Student: What is the target, and where does the binder sit?

Tutor: It is archaeal ribonuclease P protein component 1, part of the enzyme that trims precursor tRNA. The binder, a nanobody, covers a site of helices, strands and loops rich in arginine and lysine. Every structure and outcome here comes from computation, not from an assay.

Student: Here are the sequences, with the nanobody numbered sequentially rather than by an antibody scheme.

Target: MQLNRKDVIRSELIGTTIKIVDSKNPSLIGNEGKIIDETKNSFKIAYNDKTKVVLKEQITFDIKFKNQTIRVDGKLFVGKPEDRIKK

Starting nanobody: EVQLQASGGGLVQPGGSLRLSCAASGIDLNDYFMSWYRQAPGKQREVVATILGDLLLIYQDSVEGRFTISRDMAKNTVYLQMNSLKPEDTAVYFCNAEYVTRDGVEYWGQGTQVTVSS

Backbone model:
């Protein structure tokens, strides 16, 4: 998967490792995990040996991609990838 | 008519700071990926930082932590605050606007020279 600035809101994030940098749920902050599934409003994230479903709107997260750091408010990803890709 | 007017470049010593400004007219900043690019002599133009609304910030790893992209909606202006400048930051810096749709229009400002020299 290749992610760049103009495709960010249209990108499928499954398989991407993210680091949560802000959240209404403080226990999520600092966690680094891989997105393994995605719904309209949520990500399913694998952390070590656990999985957790988090609401996109409740987190701000970082993605490392090539030589870039992308910090994203999860609201940007509300909607399924196929719907965002068509925008 | 869309115009991007970049300014704020100059000569600074290593460790110094500059703030670049990109005054935009003819666009709504919320509808565009606003970016700063730079091009050093003999090198390819590269994206340095991008902002979309309040929701997305992208930094090249070499500038992350030192540069900050921001915007002032009242002035319809995008800024690049450059701190802890290094000689390798020497380049012409360009403001860019790209409409958020898949086939969106792209606009470029004129360059502003940044020179970091001891």

The best design so far is the template, and each new design is built on it and compared with it. Would Ser35 to Tyr, in CDR1, disrupt binding?

Tutor: Yes, predicted binding is severely disrupted. Ser35 hydrogen-bonds to the target's Arg5, while the tyrosine design has no reliable pose. The large ring probably lacks room there.

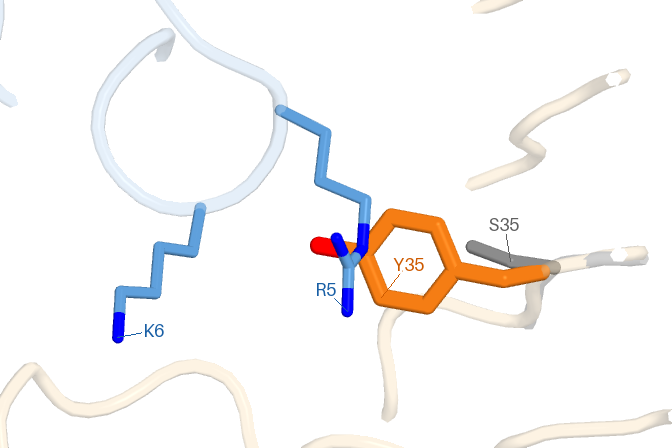
Ser35 to Tyr on the template's pose near Arg5 and Lys6, with the old side chain gray, the new one orange and target residues blue. Here and below, any dashes link polar atoms that lie close in one sampled model; the description keeps to bonds found in a majority of the models.

Student: Should I prioritize Leu55 to Met, in CDR2?

Tutor: There is no particular reason to; predicted binding is about the same. Methionine keeps the backbone hydrogen bond to the target's Asp73 and the packing against Asp73 and Leu76. It also reaches Lys75, while the binder's Phe33 loses contact with Arg5. The template keeps leucine.

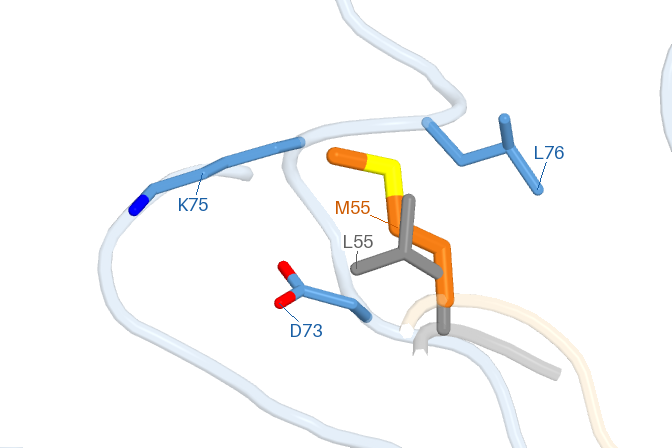
Leu55 to Met beside the target's Asp73, Lys75 and Leu76.

Student: Should Glu98 to Leu, in CDR3, go into affinity maturation?

Tutor: Yes, it is predicted to boost binding, and this becomes the template. Glutamate forms salt bridges with the target's Arg5 and Lys6; leucine packs against both instead. These basic side chains have long hydrocarbon stems, and covering them may be worth more than pairing their charges. The binder's Phe33 also gains contact with Ile9, though its Leu56 loses Leu76.

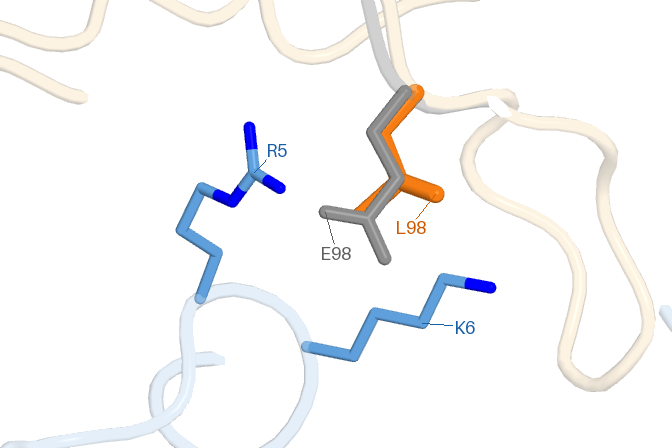
Glu98 to Leu beside the target's Arg5 and Lys6.

Student: Does Phe33 to Thr, in CDR1, compromise recognition?

Tutor: Yes, predicted recognition is badly compromised. The phenylalanine ring lies against the target's Arg5, Lys6 and Ile9, and with threonine no convincing complex emerges. A small polar side chain presumably cannot cover that stretch of helix.

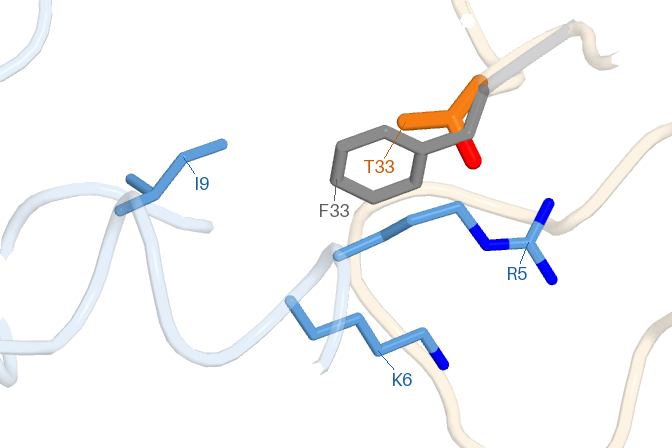
Phe33 to Thr on the template's pose, near the target's Arg5, Lys6 and Ile9.

Student: If Leu98 went to Lys, would binding suffer?

Tutor: Yes, it is expected to suffer greatly. Leucine rests on the target's Arg5 and Lys6, whereas the lysine design finds no dependable pose. Lysine has a hydrocarbon stem too, but its positive tip would probably be repelled by both neighbours.

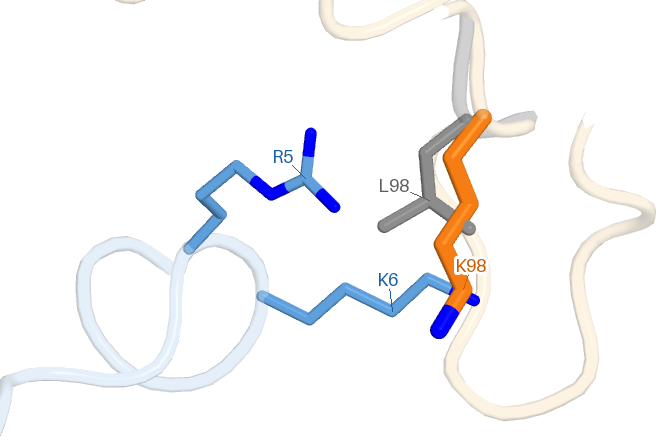
Leu98 to Lys on the template's pose, near the target's Arg5 and Lys6.

Student: Would Ile58 to Asp in CDR2, with Leu98 to Pro and Arg102 to Met in CDR3, disrupt binding?

Tutor: Yes, modelled binding falls drastically, leaving no trustworthy pose. In the template, Ile58 packs against the target's Gln68 and Ile70, Leu98 against Arg5 and Lys6, and Arg102 against Arg10. Aspartate puts a charge into a largely nonpolar contact, and proline may distort CDR3, but the blame cannot be divided among these substitutions.

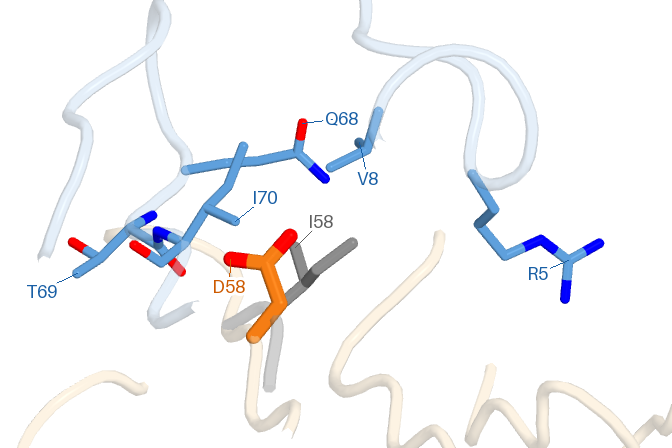
Ile58 to Asp on the template's pose, near the target's Arg5, Val8, Gln68, Thr69 and Ile70.

Student: Should I prioritize Leu29 to Ile in CDR1, combined with Thr101 to Glu and Arg102 to Glu in CDR3?

Tutor: Not especially; predicted binding hardly changes, so the template stays. Position 29 makes no lasting target contact either way. Thr101 has a backbone hydrogen bond to the target's Lys6 and packs against Lys87, while Glu101 only grazes Lys6, Lys86 and Lys87. Glu102 keeps its backbone bond to Lys6 and removes a positive charge beside Arg10. Gains and losses may cancel.

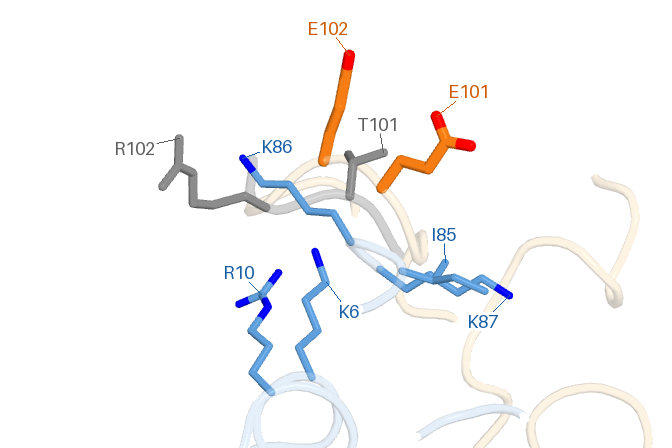
Thr101 to Glu and Arg102 to Glu near the target's Lys6, Arg10, Ile85, Lys86 and Lys87.

Student: Should Ile58 to Gln go into affinity maturation?

Tutor: No, it is predicted to undermine binding severely. Isoleucine packs against the target's Gln68 and Ile70, and with glutamine the complex cannot be placed reliably. Even an uncharged polar group seems unsuitable, which suggests that this spot needs a hydrophobic side chain.

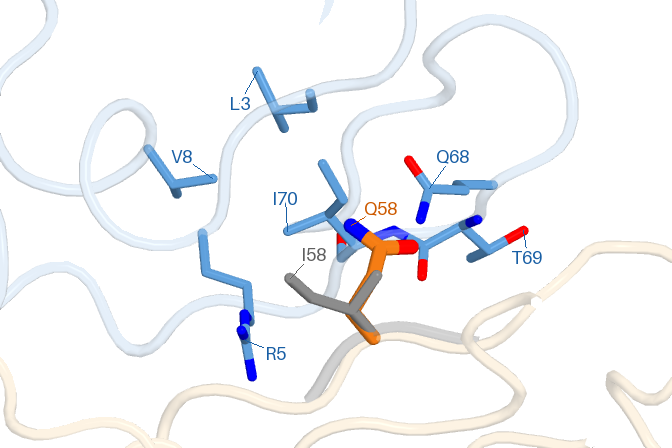
Ile58 to Gln on the template's pose, near the target's Leu3, Arg5, Val8, Gln68, Thr69 and Ile70.

Student: Does Arg102 to Glu on its own compromise recognition?

Tutor: No, predicted recognition improves, and this is the new template. Arginine holds its positive charge close to the target's Arg10. Glutamate gives up the packing there but keeps the backbone hydrogen bond to Lys6. No salt bridge appears in this design, so relief of repulsion is the likely benefit. The earlier companion substitutions at 29 and 101, singly or together, apparently offset it.

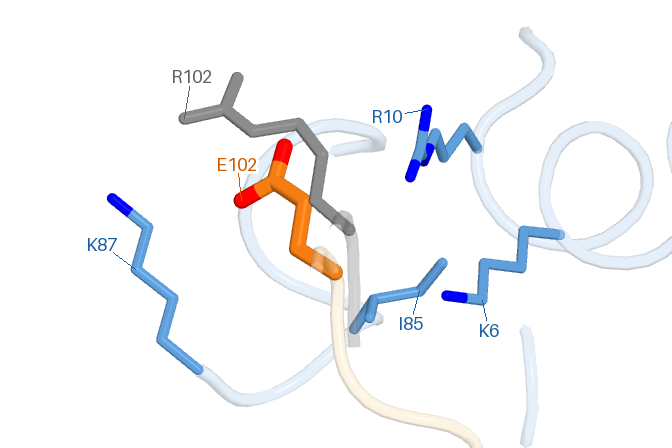
Arg102 to Glu near the target's Lys6, Arg10, Ile85 and Lys87.

Student: If Leu55 went to Ser, would binding suffer?

Tutor: Yes, computed binding weakens. In this template leucine packs against the target's Asp73, Lys75 and Leu76. Serine retains only the backbone hydrogen bond to Asp73. Since methionine was tolerated, a sizeable nonpolar side chain seems useful here.

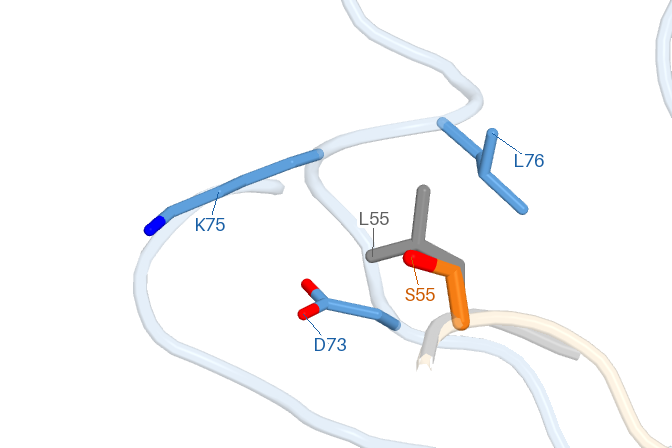
Leu55 to Ser beside the target's Asp73, Lys75 and Leu76.

Student: Would Leu98 to Asp disrupt binding?

Tutor: Yes, predicted binding is weaker. Aspartate trades leucine's packing on the target's Arg5 and Lys6 for salt bridges with both, and the binder's Leu56 regains contact with Leu76. Both acids now trail leucine at this position, perhaps because stripping water from the charges costs much of what pairing them returns.

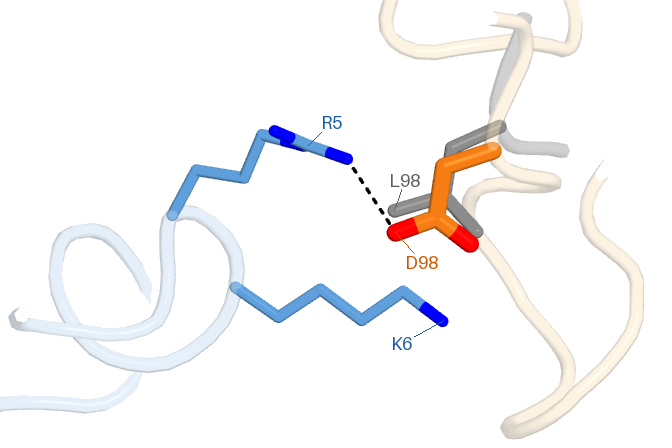
Leu98 to Asp beside the target's Arg5 and Lys6.

Student: Should I prioritize Gly53 to Lys and Tyr59 to Trp in CDR2, together with Thr101 to Ser?

Tutor: Yes, predicted binding rises, and all of them enter the template. Position 53 has no consistent target contact before or after. Trp59 keeps the backbone hydrogen bond to the target's Thr69 and adds packing against Thr69 and Arg71. Ser101 keeps the backbone bond to Lys6 and touches Lys86 in place of Lys87. Elsewhere, the binder's Glu64 gains a salt bridge to the target's Lys64, and the binder's Tyr99 loses a backbone bond to Lys6. This design alone cannot show which substitution matters.

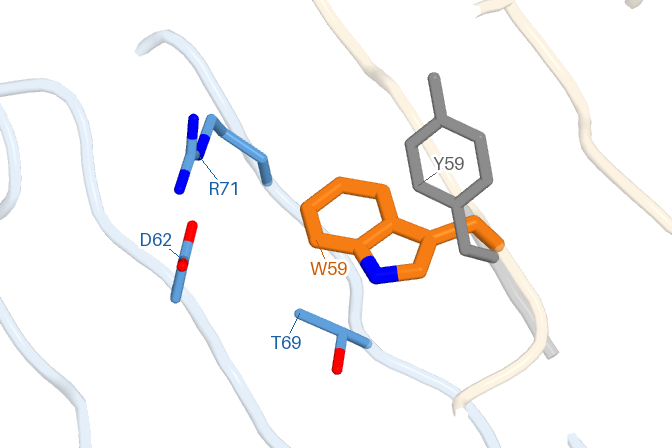
Tyr59 to Trp near the target's Asp62, Thr69 and Arg71.

Student: On this template, should Leu55 to Ser go into affinity maturation?

Tutor: It is optional; predicted binding is essentially unaffected, and leucine stays. Leu55 now packs only against the target's Asp73, so serine may have less to lose than before. The backbone hydrogen bond persists, and the binder's Val47 picks up contact with the target's Gln2. A substitution's effect can depend on the rest of the design.

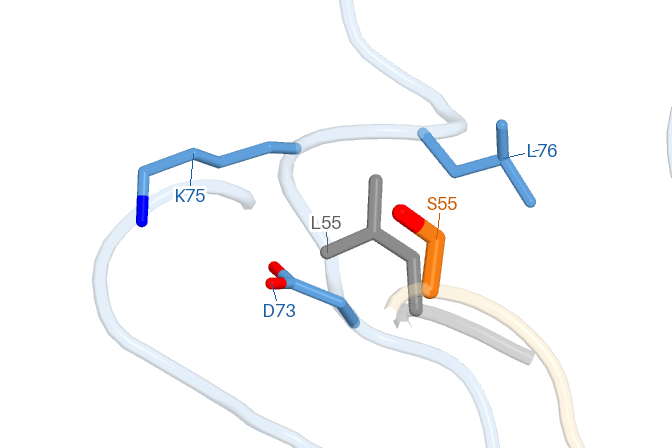
Leu55 to Ser near the target's Asp73, Lys75 and Leu76.

Student: Does Ser35 to Ile compromise recognition?

Tutor: Yes, predicted recognition is far poorer. Isoleucine packs against the target's Arg5 but cannot replace serine's hydrogen bond. The binder's Asn96 also loses its hydrogen bond to Arg5, and its Asp61 loses a salt bridge to Lys64 and packing on Gln68. A bulkier, nonpolar group here seems to unsettle the wider interface.

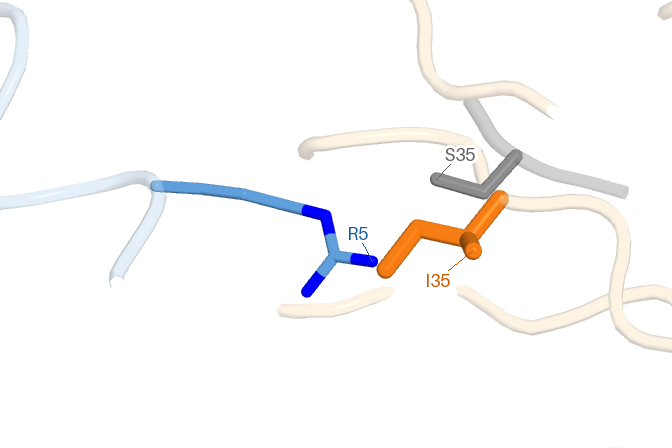
Ser35 to Ile beside the target's Arg5.

Student: If Trp59 went back to Tyr, would binding suffer?

Tutor: Yes, modelled binding drops, so tryptophan stays. Tyrosine keeps the backbone bond to the target's Thr69 but loses the packing against Thr69 and Arg71. The binder's Glu64 loses its salt bridge too, although its Tyr99 regains the bond to Lys6. This isolates tryptophan as a contributor to the earlier gain, probably because its broader ring covers more of the strand.

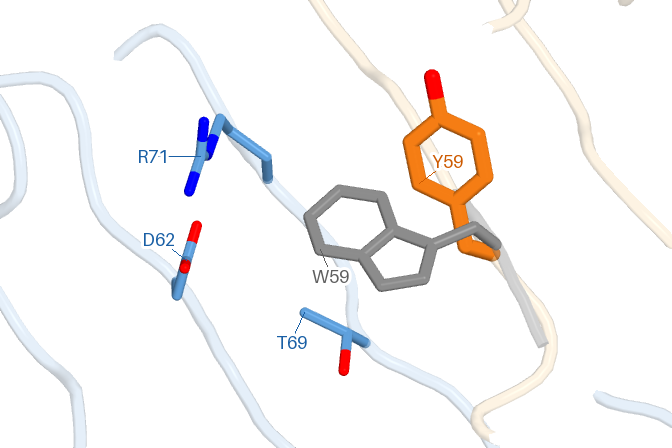
Trp59 to Tyr near the target's Asp62, Thr69 and Arg71.

Student: Would Ser35 to Thr disrupt binding?

Tutor: No, predicted binding looks undisturbed, and the template keeps serine. Threonine preserves the hydrogen bond to the target's Arg5. Set beside tyrosine and isoleucine, this suggests that the position needs both a hydroxyl and a small size.

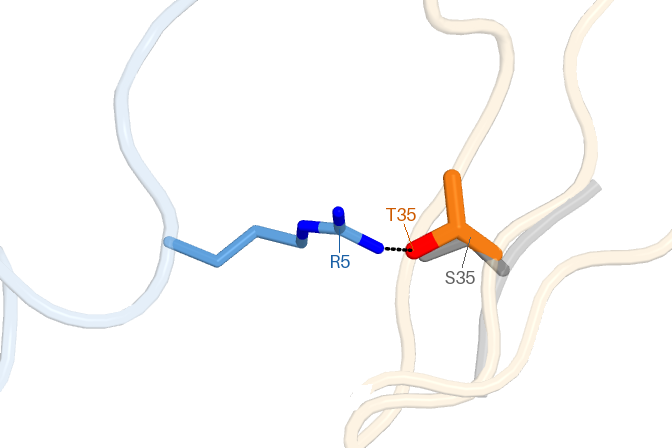
Ser35 to Thr beside the target's Arg5.

Student: Which design is best overall?

Tutor: The one carrying Gly53 to Lys, Tyr59 to Trp, Glu98 to Leu, Thr101 to Ser and Arg102 to Glu. It is predicted to bind far better than the start, with a confidently modelled interface in which Glu102 now forms a salt bridge with the target's Arg10.

Final nanobody: EVQLQASGGGLVQPGGSLRLSCAASGIDLNDYFMSWYRQAPGKQREVVATILKDLLLIWQDSVEGRFTISRDMAKNTVYLQMNSLKPEDTAVYFCNALYVSEDGVEYWGQGTQVTVSS

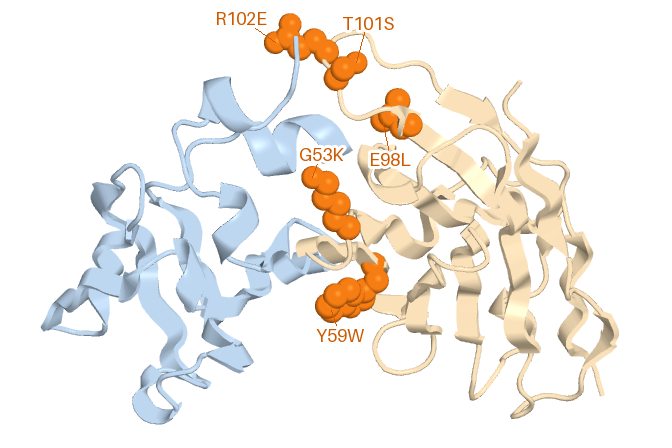
The whole final complex, with the target pale blue, the binder pale orange and side chains that differ from the start as orange spheres.

Student: So what does this target want from a binder?

Tutor: Around the target's Arg5 and Lys6, the predictions favor nonpolar cover from the binder's Phe33 and Leu98, plus a small hydroxyl side chain at 35. The binder's Tyr37, Asn96 and Glu106 give Arg5 further polar partners. Near the target's Arg10, they favor glutamate over arginine at binder position 102.

Along the target's stretch from Asn67 to Asp73, they favor backbone pairing through binder positions 55, 57, 59 and 61, with hydrophobic isoleucine at 58 and tryptophan at 59. The side chain at 55 matters in some templates more than others.

They argue against bulk at 35, threonine at 33, a polar group at 58 and either charge at 98. Even on this basic surface, an acid is not always the favored partner.